# Designing a nanobody against a DUF3284 protein

The target was a DUF3284 domain-containing protein from Atopostipes, possibly a single domain of it.

Target sequence: MEVVKKLNVPINYLFDVFEQSIQSDILAQTGKKLTEDEFTNFEYVKEFSKNNKATIHIEKYVRGQVYAYSTHTDKNTISVKYEVRSVDEQTSELRYSENIVSNGYLQKINDAFVGFIWGLLKKKRFKEMLNQIEQEYTG

Starting nanobody, numbered sequentially: QVQLQESGGGLVQPGGSLRLSCAASGSVAGILAVGWYRQPPGKQREWVATIFDDGDIIYADSVKGRFAISRDNAKNTVYLQMNDLKPEDTAVYYCNAITDDGASWGQGTQVTVSS

In silico complex, binder last:
Amino acid sequence: MEVVKKLNVPINYLFDVFEQSIQSDILAQTGKKLTEDEFTNFEYVKEFSKNNKATIHIEKYVRGQVYAYSTHTDKNTISVKYEVRSVDEQTSELRYSENIVSNGYLQKINDAFVGFIWGLLKKKRFKEMLNQIEQEYTG
Amino acid sequence: QVQLQESGGGLVQPGGSLRLSCAASGSVAGILAVGWYRQPPGKQREWVATIFDDGDIIYADSVKGRFAISRDNAKNTVYLQMNDLKPEDTAVYYCNAITDDGASWGQGTQVTVSS
């Protein structure tokens, strides 16, 4: 899945949101407080829901450019990348890329149209999240 | 887990109408989309319509303008109103719920359009 979207927010705001999300998650799951300089290659276990744990590996974090991570379970590996550039002082362009290497649950959604609807749902939810981030920006 | 129960199928003449129901039970709060699918005799299952948790609706071209999907959240039930039925609408109709954990299918309800 790939989504490209312009957001009416400065690029540093987006990375402030990324940083806060990452720091909060690492603190909640591990008890560690990290700075941005420590994100790249950091790995931790996260519980997404009951009986669903995953290993999160931060592949790359460069403020103003990229945030990439992978999620590993016994069922799949999901690679996510946010590539961001500044369009102007108040506008950013975000490219979201997702690649799933499935050895489990998502391959059991084998009906082509169920898979298509699932893809549409993921895009809708992601765009809604980006809109909320944009709307929370206060200048 | 979500359990789905279809109902409302039956025998109807061409040009007639039926309303299908898909009642959801169990972990219904996690449902992100509900869809109707159909399997005509001797053919593969095909998509008919979907309603998303935000209320957006999409239809297959073959049923657009004749079928209407709707939802009653108080009853955890999704409906498929089928109007101007044709012999080619004859199929077992299934509902499907998509959740964070995957998809669940109902058992199906038979619709037969015949004179």

All structures and binding outcomes here came from computed models of the complex, not from measurements.

## The binder's loops and the target's helical face

The first variant replaced T with M at position 50 and D with Q at position 100. T50 had rested on target I117, and D100 had formed a salt bridge with target R125. The pair was predicted to compromise binding. No reliable pose emerged; crowding or the lost charge could have been responsible.

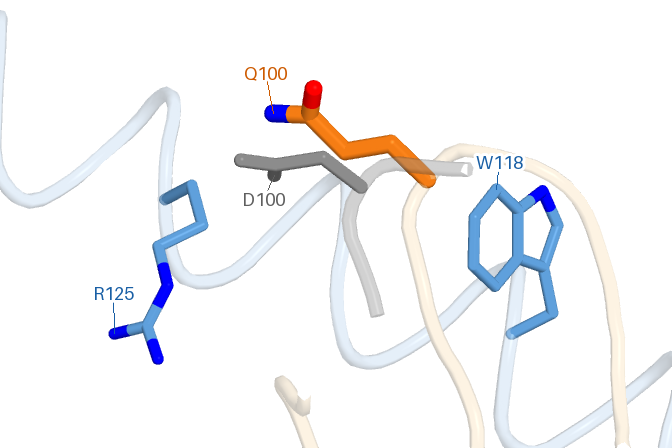
D to Q at position 100 near target W118 and R125, with the old side chain gray, the new one orange and target residues blue. Dashes in these pictures mark polar contacts in a single prediction; a bond that most other predictions lack is treated as absent in the text.

Next came D to Y at position 53 in CDR2 and A to D at position 103 in CDR3. D53 had no steady partner, while A103 grazed target Y105 and V114. What followed in the model was enhanced binding, and this variant became the incumbent. Y53 lay against target L121, K124, R125 and E128, hydrogen-bonding to E128, while D103 met target I109 and V114. Tyrosine plausibly suited its site by covering long side chains while offering a polar tip, though neither replacement was tested alone.

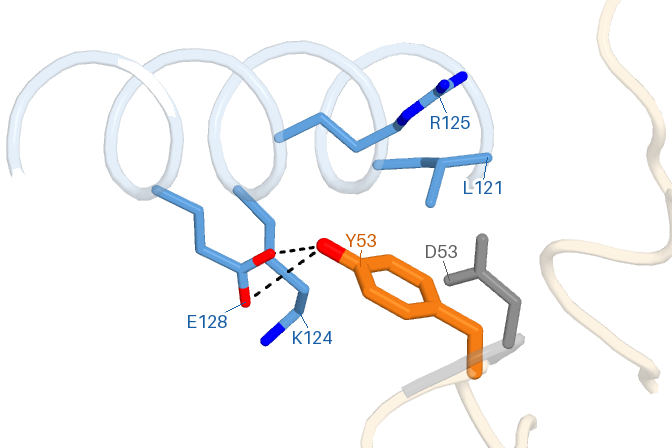
D to Y at position 53, with target L121, K124, R125 and E128.

The third variant combined T to V at position 50, over target I117, with Y to W at position 53, beside target E128. With these in place, predicted binding was weaker than the incumbent's. The pose was uncertain, but both replacements removed a hydroxyl, and tryptophan may have been too bulky.

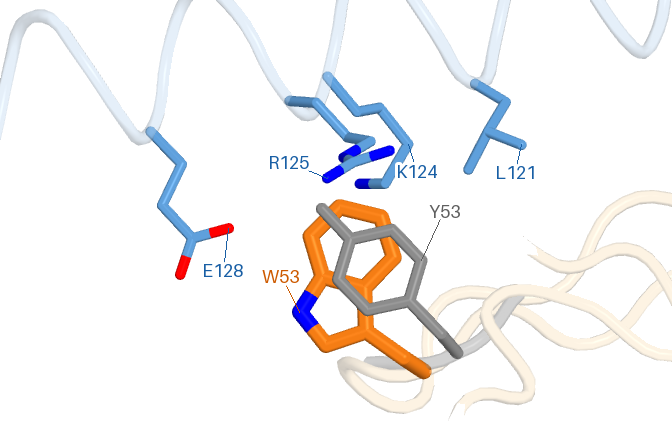
Y to W at position 53, with target L121, K124, R125 and E128.

Three replacements followed: A to V at position 33, T to S at position 50 and D to L at position 101. Of the old residues, only T50 steadily touched the target, at I117. The set appeared neutral in the predictions and was not kept. V33 reached target I117 and L121, S50 only brushed I117, and L101 found no partner, so a gain and a loss may have cancelled.

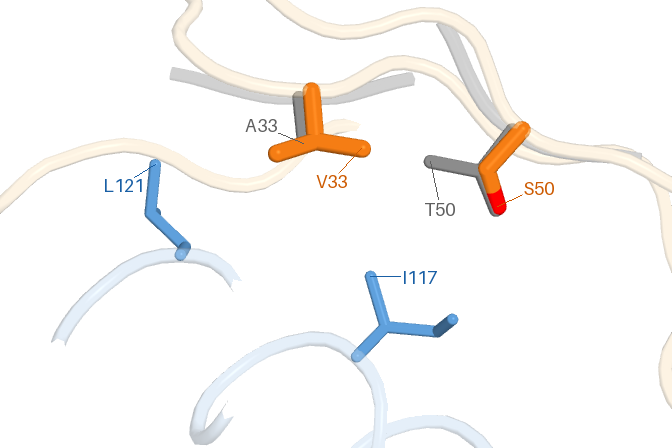
A to V at position 33 and T to S at position 50, with target I117 and L121.

## Around target L121 and K124

The binder was then changed by D to N at position 54 and D to S at position 101. D54 had formed a salt bridge with target K124, despite the nearby negative charge of target E128; D101 lacked steady contacts. The computed result was severe impairment, with no dependable pose. Since other replacements at 101 were tolerated, the lost salt bridge was the likelier cause.

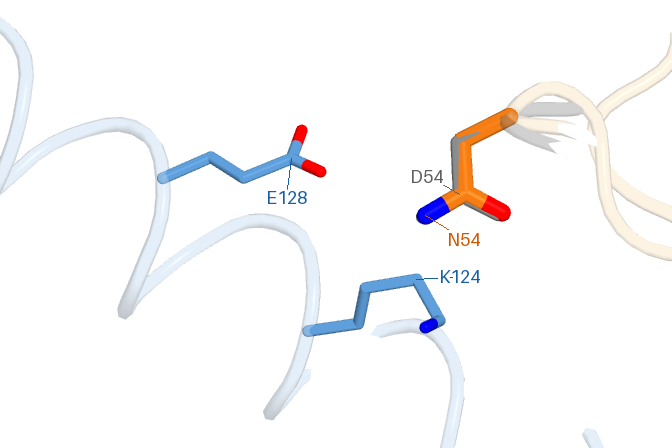
D to N at position 54, overlaid on the incumbent's pose, with target K124 and E128.

The sixth variant carried L to V at position 32, T to S at position 50 and I to L at position 58. L32 had touched target L121 and R125, T50 sat on I117, and I58 skimmed I117 and L120. Modelled binding fell below the incumbent's. V32 kept only L121, S50 grazed I117, and L58 grazed only L120. Valine was perhaps too short to reach R125, and coverage of I117 thinned as well.

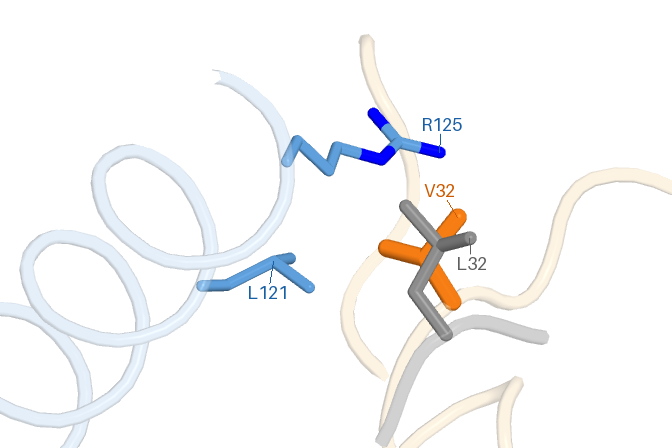
L to V at position 32, with target L121 and R125.

F to V at position 52 came with D to E at position 101. F52 had spanned target I117, L120, L121 and K124, whereas D101 had no regular partner. This pair was predicted to weaken binding. V52 retained only L121 and K124, and E101 gained nothing. Binder L32 also lost its contact with L121, and T50 its contact with I117, suggesting that the ring had helped seat its neighbours.

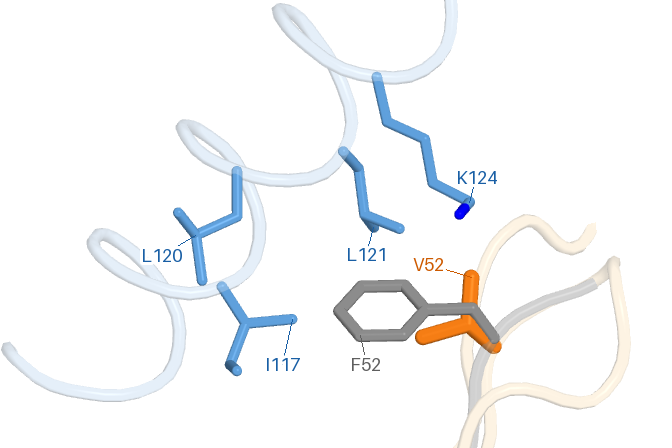
F to V at position 52, with target I117, L120, L121 and K124.

The next changes were F to Y at position 52, on that same patch, and I to K at position 98, which had lain against target V114, I117 and W118. A large loss of binding was predicted. No trustworthy pose was found, but both replacements brought polar groups to a greasy surface, where burying lysine's charge would probably be especially costly.

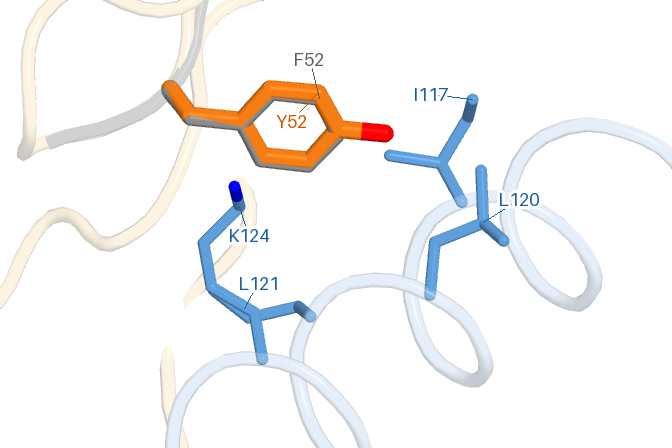
F to Y at position 52, overlaid on the incumbent's pose, with target I117, L120, L121 and K124.

Another variant made Y to F at position 53, N to G at position 96 and D to S at position 101. Y53 had hydrogen-bonded to target E128, N96 touched target V114, and D101 had no lasting contact. Expected binding was far weaker than the incumbent's, and the pose was unresolved. Phenylalanine could not supply that hydrogen bond, although glycine may also have loosened the base of CDR3.

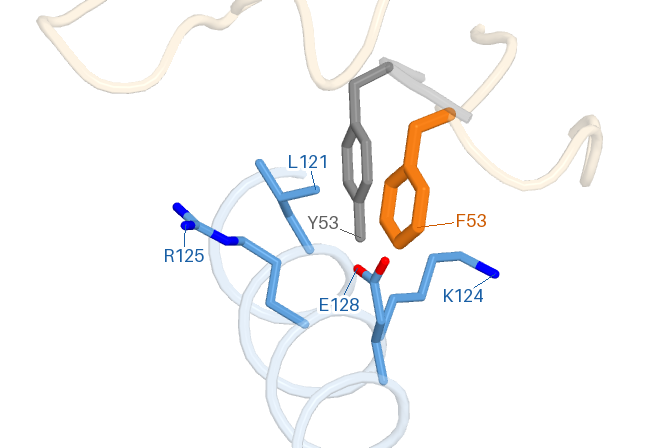
Y to F at position 53, with target L121, K124, R125 and E128.

The tenth variant combined L to Q at position 32, Y to N at position 53 and D to E at position 101. L32 and Y53 had shared target L121 and R125, with Y53 also covering K124 and E128; D101 was unengaged. The model indicated compromised binding. Q32 kept L121, but N53 and E101 had no steady contacts, and binder D54 no longer lay snugly against K124. Asparagine was probably too small to stand in for the ring.

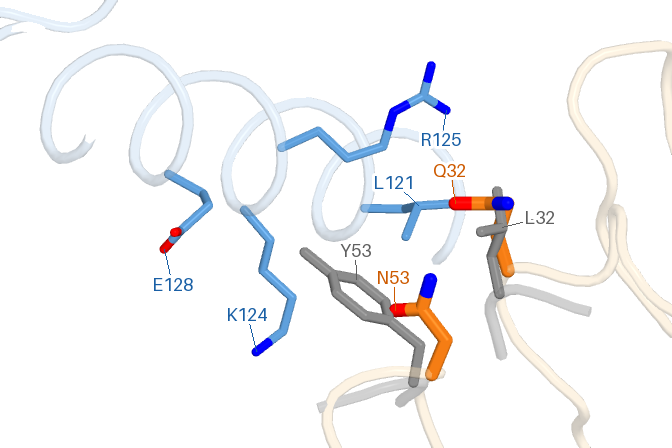
Y to N at position 53 and L to Q at position 32, with target L121, K124, R125 and E128.

The binder next received Y to M at position 53 and D to Y at position 54, whose old residues had bonded to target E128 and K124, respectively. Marked impairment followed in the prediction. The variant could not be placed reliably, perhaps because it gave up a hydrogen bond and a salt bridge together.

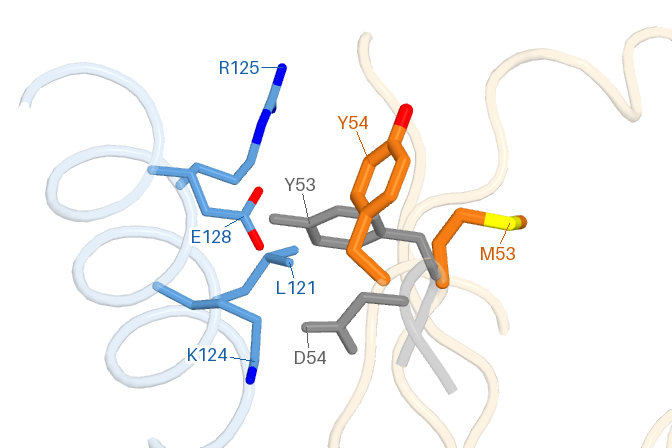
Y to M at position 53 and D to Y at position 54, overlaid on the incumbent's pose, with target L121, K124, R125 and E128.

Then came T to W at position 50, Y to E at position 53 and D to Y at position 101. T50 had contacted target I117, Y53 the patch from L121 to E128, and D101 nothing steadily. Computed binding was much weaker than the incumbent's, with no credible pose. Tryptophan may have crowded I117, and glutamate may have repelled E128.

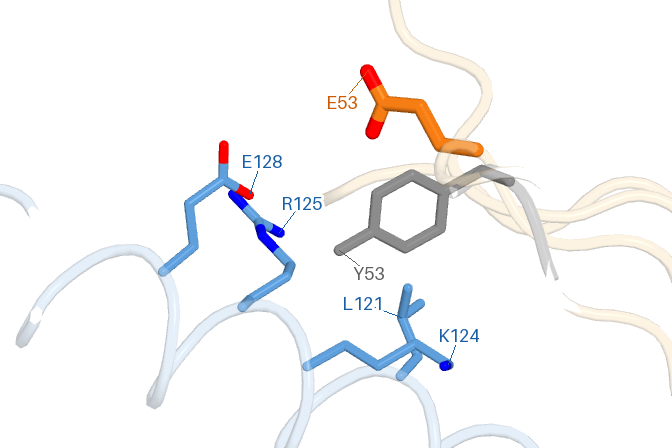
Y to E at position 53, with target L121, K124, R125 and E128.

## CDR3 and its surroundings

The following variant joined T to S at position 50, D to L at position 101 and G to E at position 102. T50 had leaned on target I117, while neither CDR3 residue held a steady contact. The combination was predicted to boost binding and became the incumbent.

S50 made only a glancing contact with I117. L101, however, nestled against target F48, A54 and T73, with a backbone hydrogen bond to N76, and E102 formed a salt bridge with target K75. Binder D100 gained contact with target F48 and a salt bridge to K122. The fourth variant had also carried S50 and L101, with V33 instead of E102, yet its leucine found no partner. The new acid may therefore have helped anchor the loop where leucine could fit.

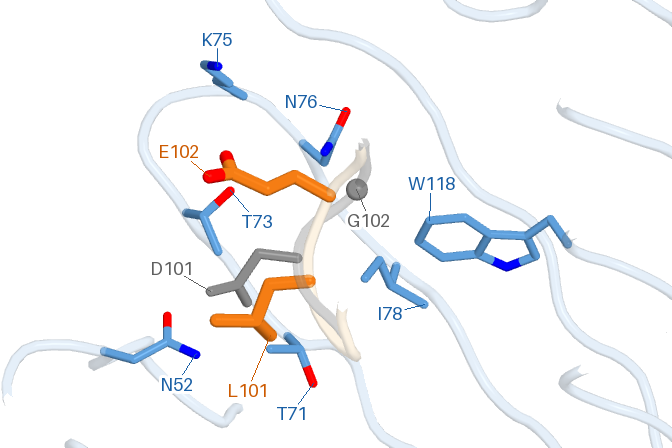
D to L at position 101 and G to E at position 102, with the old binder overlaid on the new pose near target T73, K75, N76 and W118.

That design was changed by L to Q at position 32, I to M at position 98 and E to D at position 102. L32 had touched target L121 and R125, I98 lay on I117, W118 and L121, and E102 paired with K75. The predicted effect was enhancement, making this the incumbent.

Q32 kept L121 and hydrogen-bonded to R125, a bond absent from the tenth variant, which lacked Y53. Flexible M98 added target V114, and D102 preserved the K75 salt bridge. Binder D100 traded its K122 salt bridge for a backbone hydrogen bond, and D103 lost V114. Broader hydrophobic coverage and the new bonds may have outweighed these losses, but no single replacement could be credited.

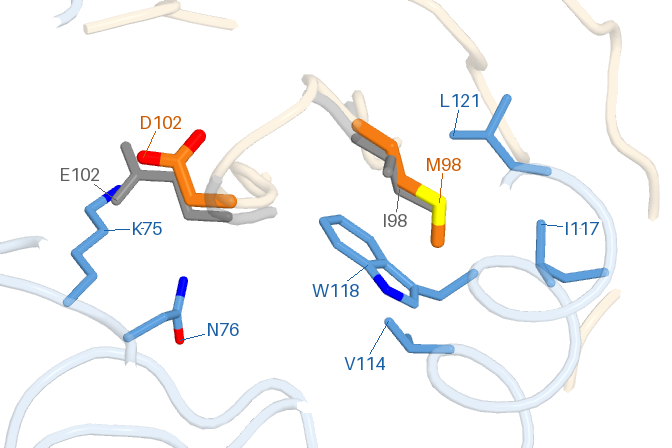
I to M at position 98 and E to D at position 102, with target K75, V114, I117, W118 and L121.

S to F at position 50 was paired with D to Y at position 100. S50 had brushed target I117, while D100 touched target F48 and bonded through the backbone to K122. Predicted binding was weaker than the incumbent's. F50 settled on I117 and binder W47 gained target F116, but binder F52 lost I117. Y100 kept the backbone bond and lost F48. The added bulk may have displaced useful contacts, and an acid near target K122 and R125 was gone.

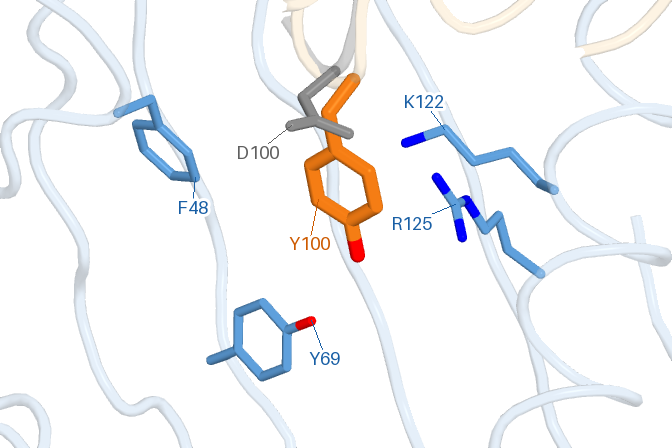
D to Y at position 100, with target F48, Y69, K122 and R125.

## What the target wants

The best design was the fourteenth variant, which had a confidently modelled interface and was predicted to bind far better than the start.

Final sequence: QVQLQESGGGLVQPGGSLRLSCAASGSVAGIQAVGWYRQPPGKQREWVASIFYDGDIIYADSVKGRFAISRDNAKNTVYLQMNDLKPEDTAVYYCNAMTDLDDSWGQGTQVTVSS

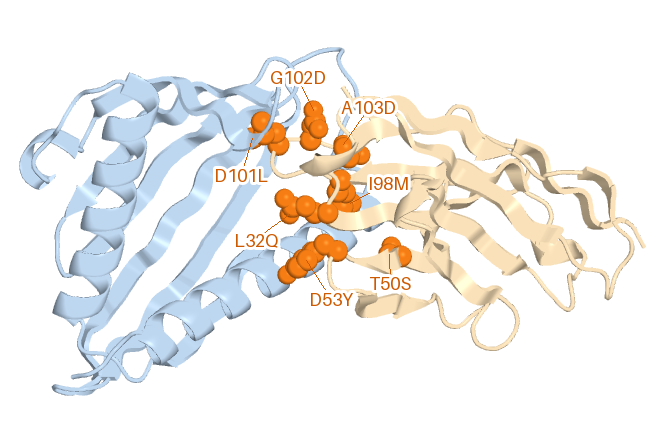
The final complex, with the target pale blue, the binder pale orange and side chains differing from the start as orange spheres.

The predictions favored hydrophobic cover for the target's helical face: binder F52 and M98 over I117 and L121, with framework Y37, W47 and W105 around target F113 and V114. At the charged edge, they favored binder Y53 bonding to target E128, Q32 reaching R125, and the acids D54 and D56 beside K124. In CDR3, they favored D100 near target F48 and K122, leucine at 101 against the target's strands, and an acid at 102 facing K75.

They disfavored variants with larger side chains at binder position 50, a smaller or more polar residue at 52, any tested substitute for Y53, a lost acid at 54 or 100, or lysine at 98. Because replacements always came in groups, these preferences remained inferences about individual positions.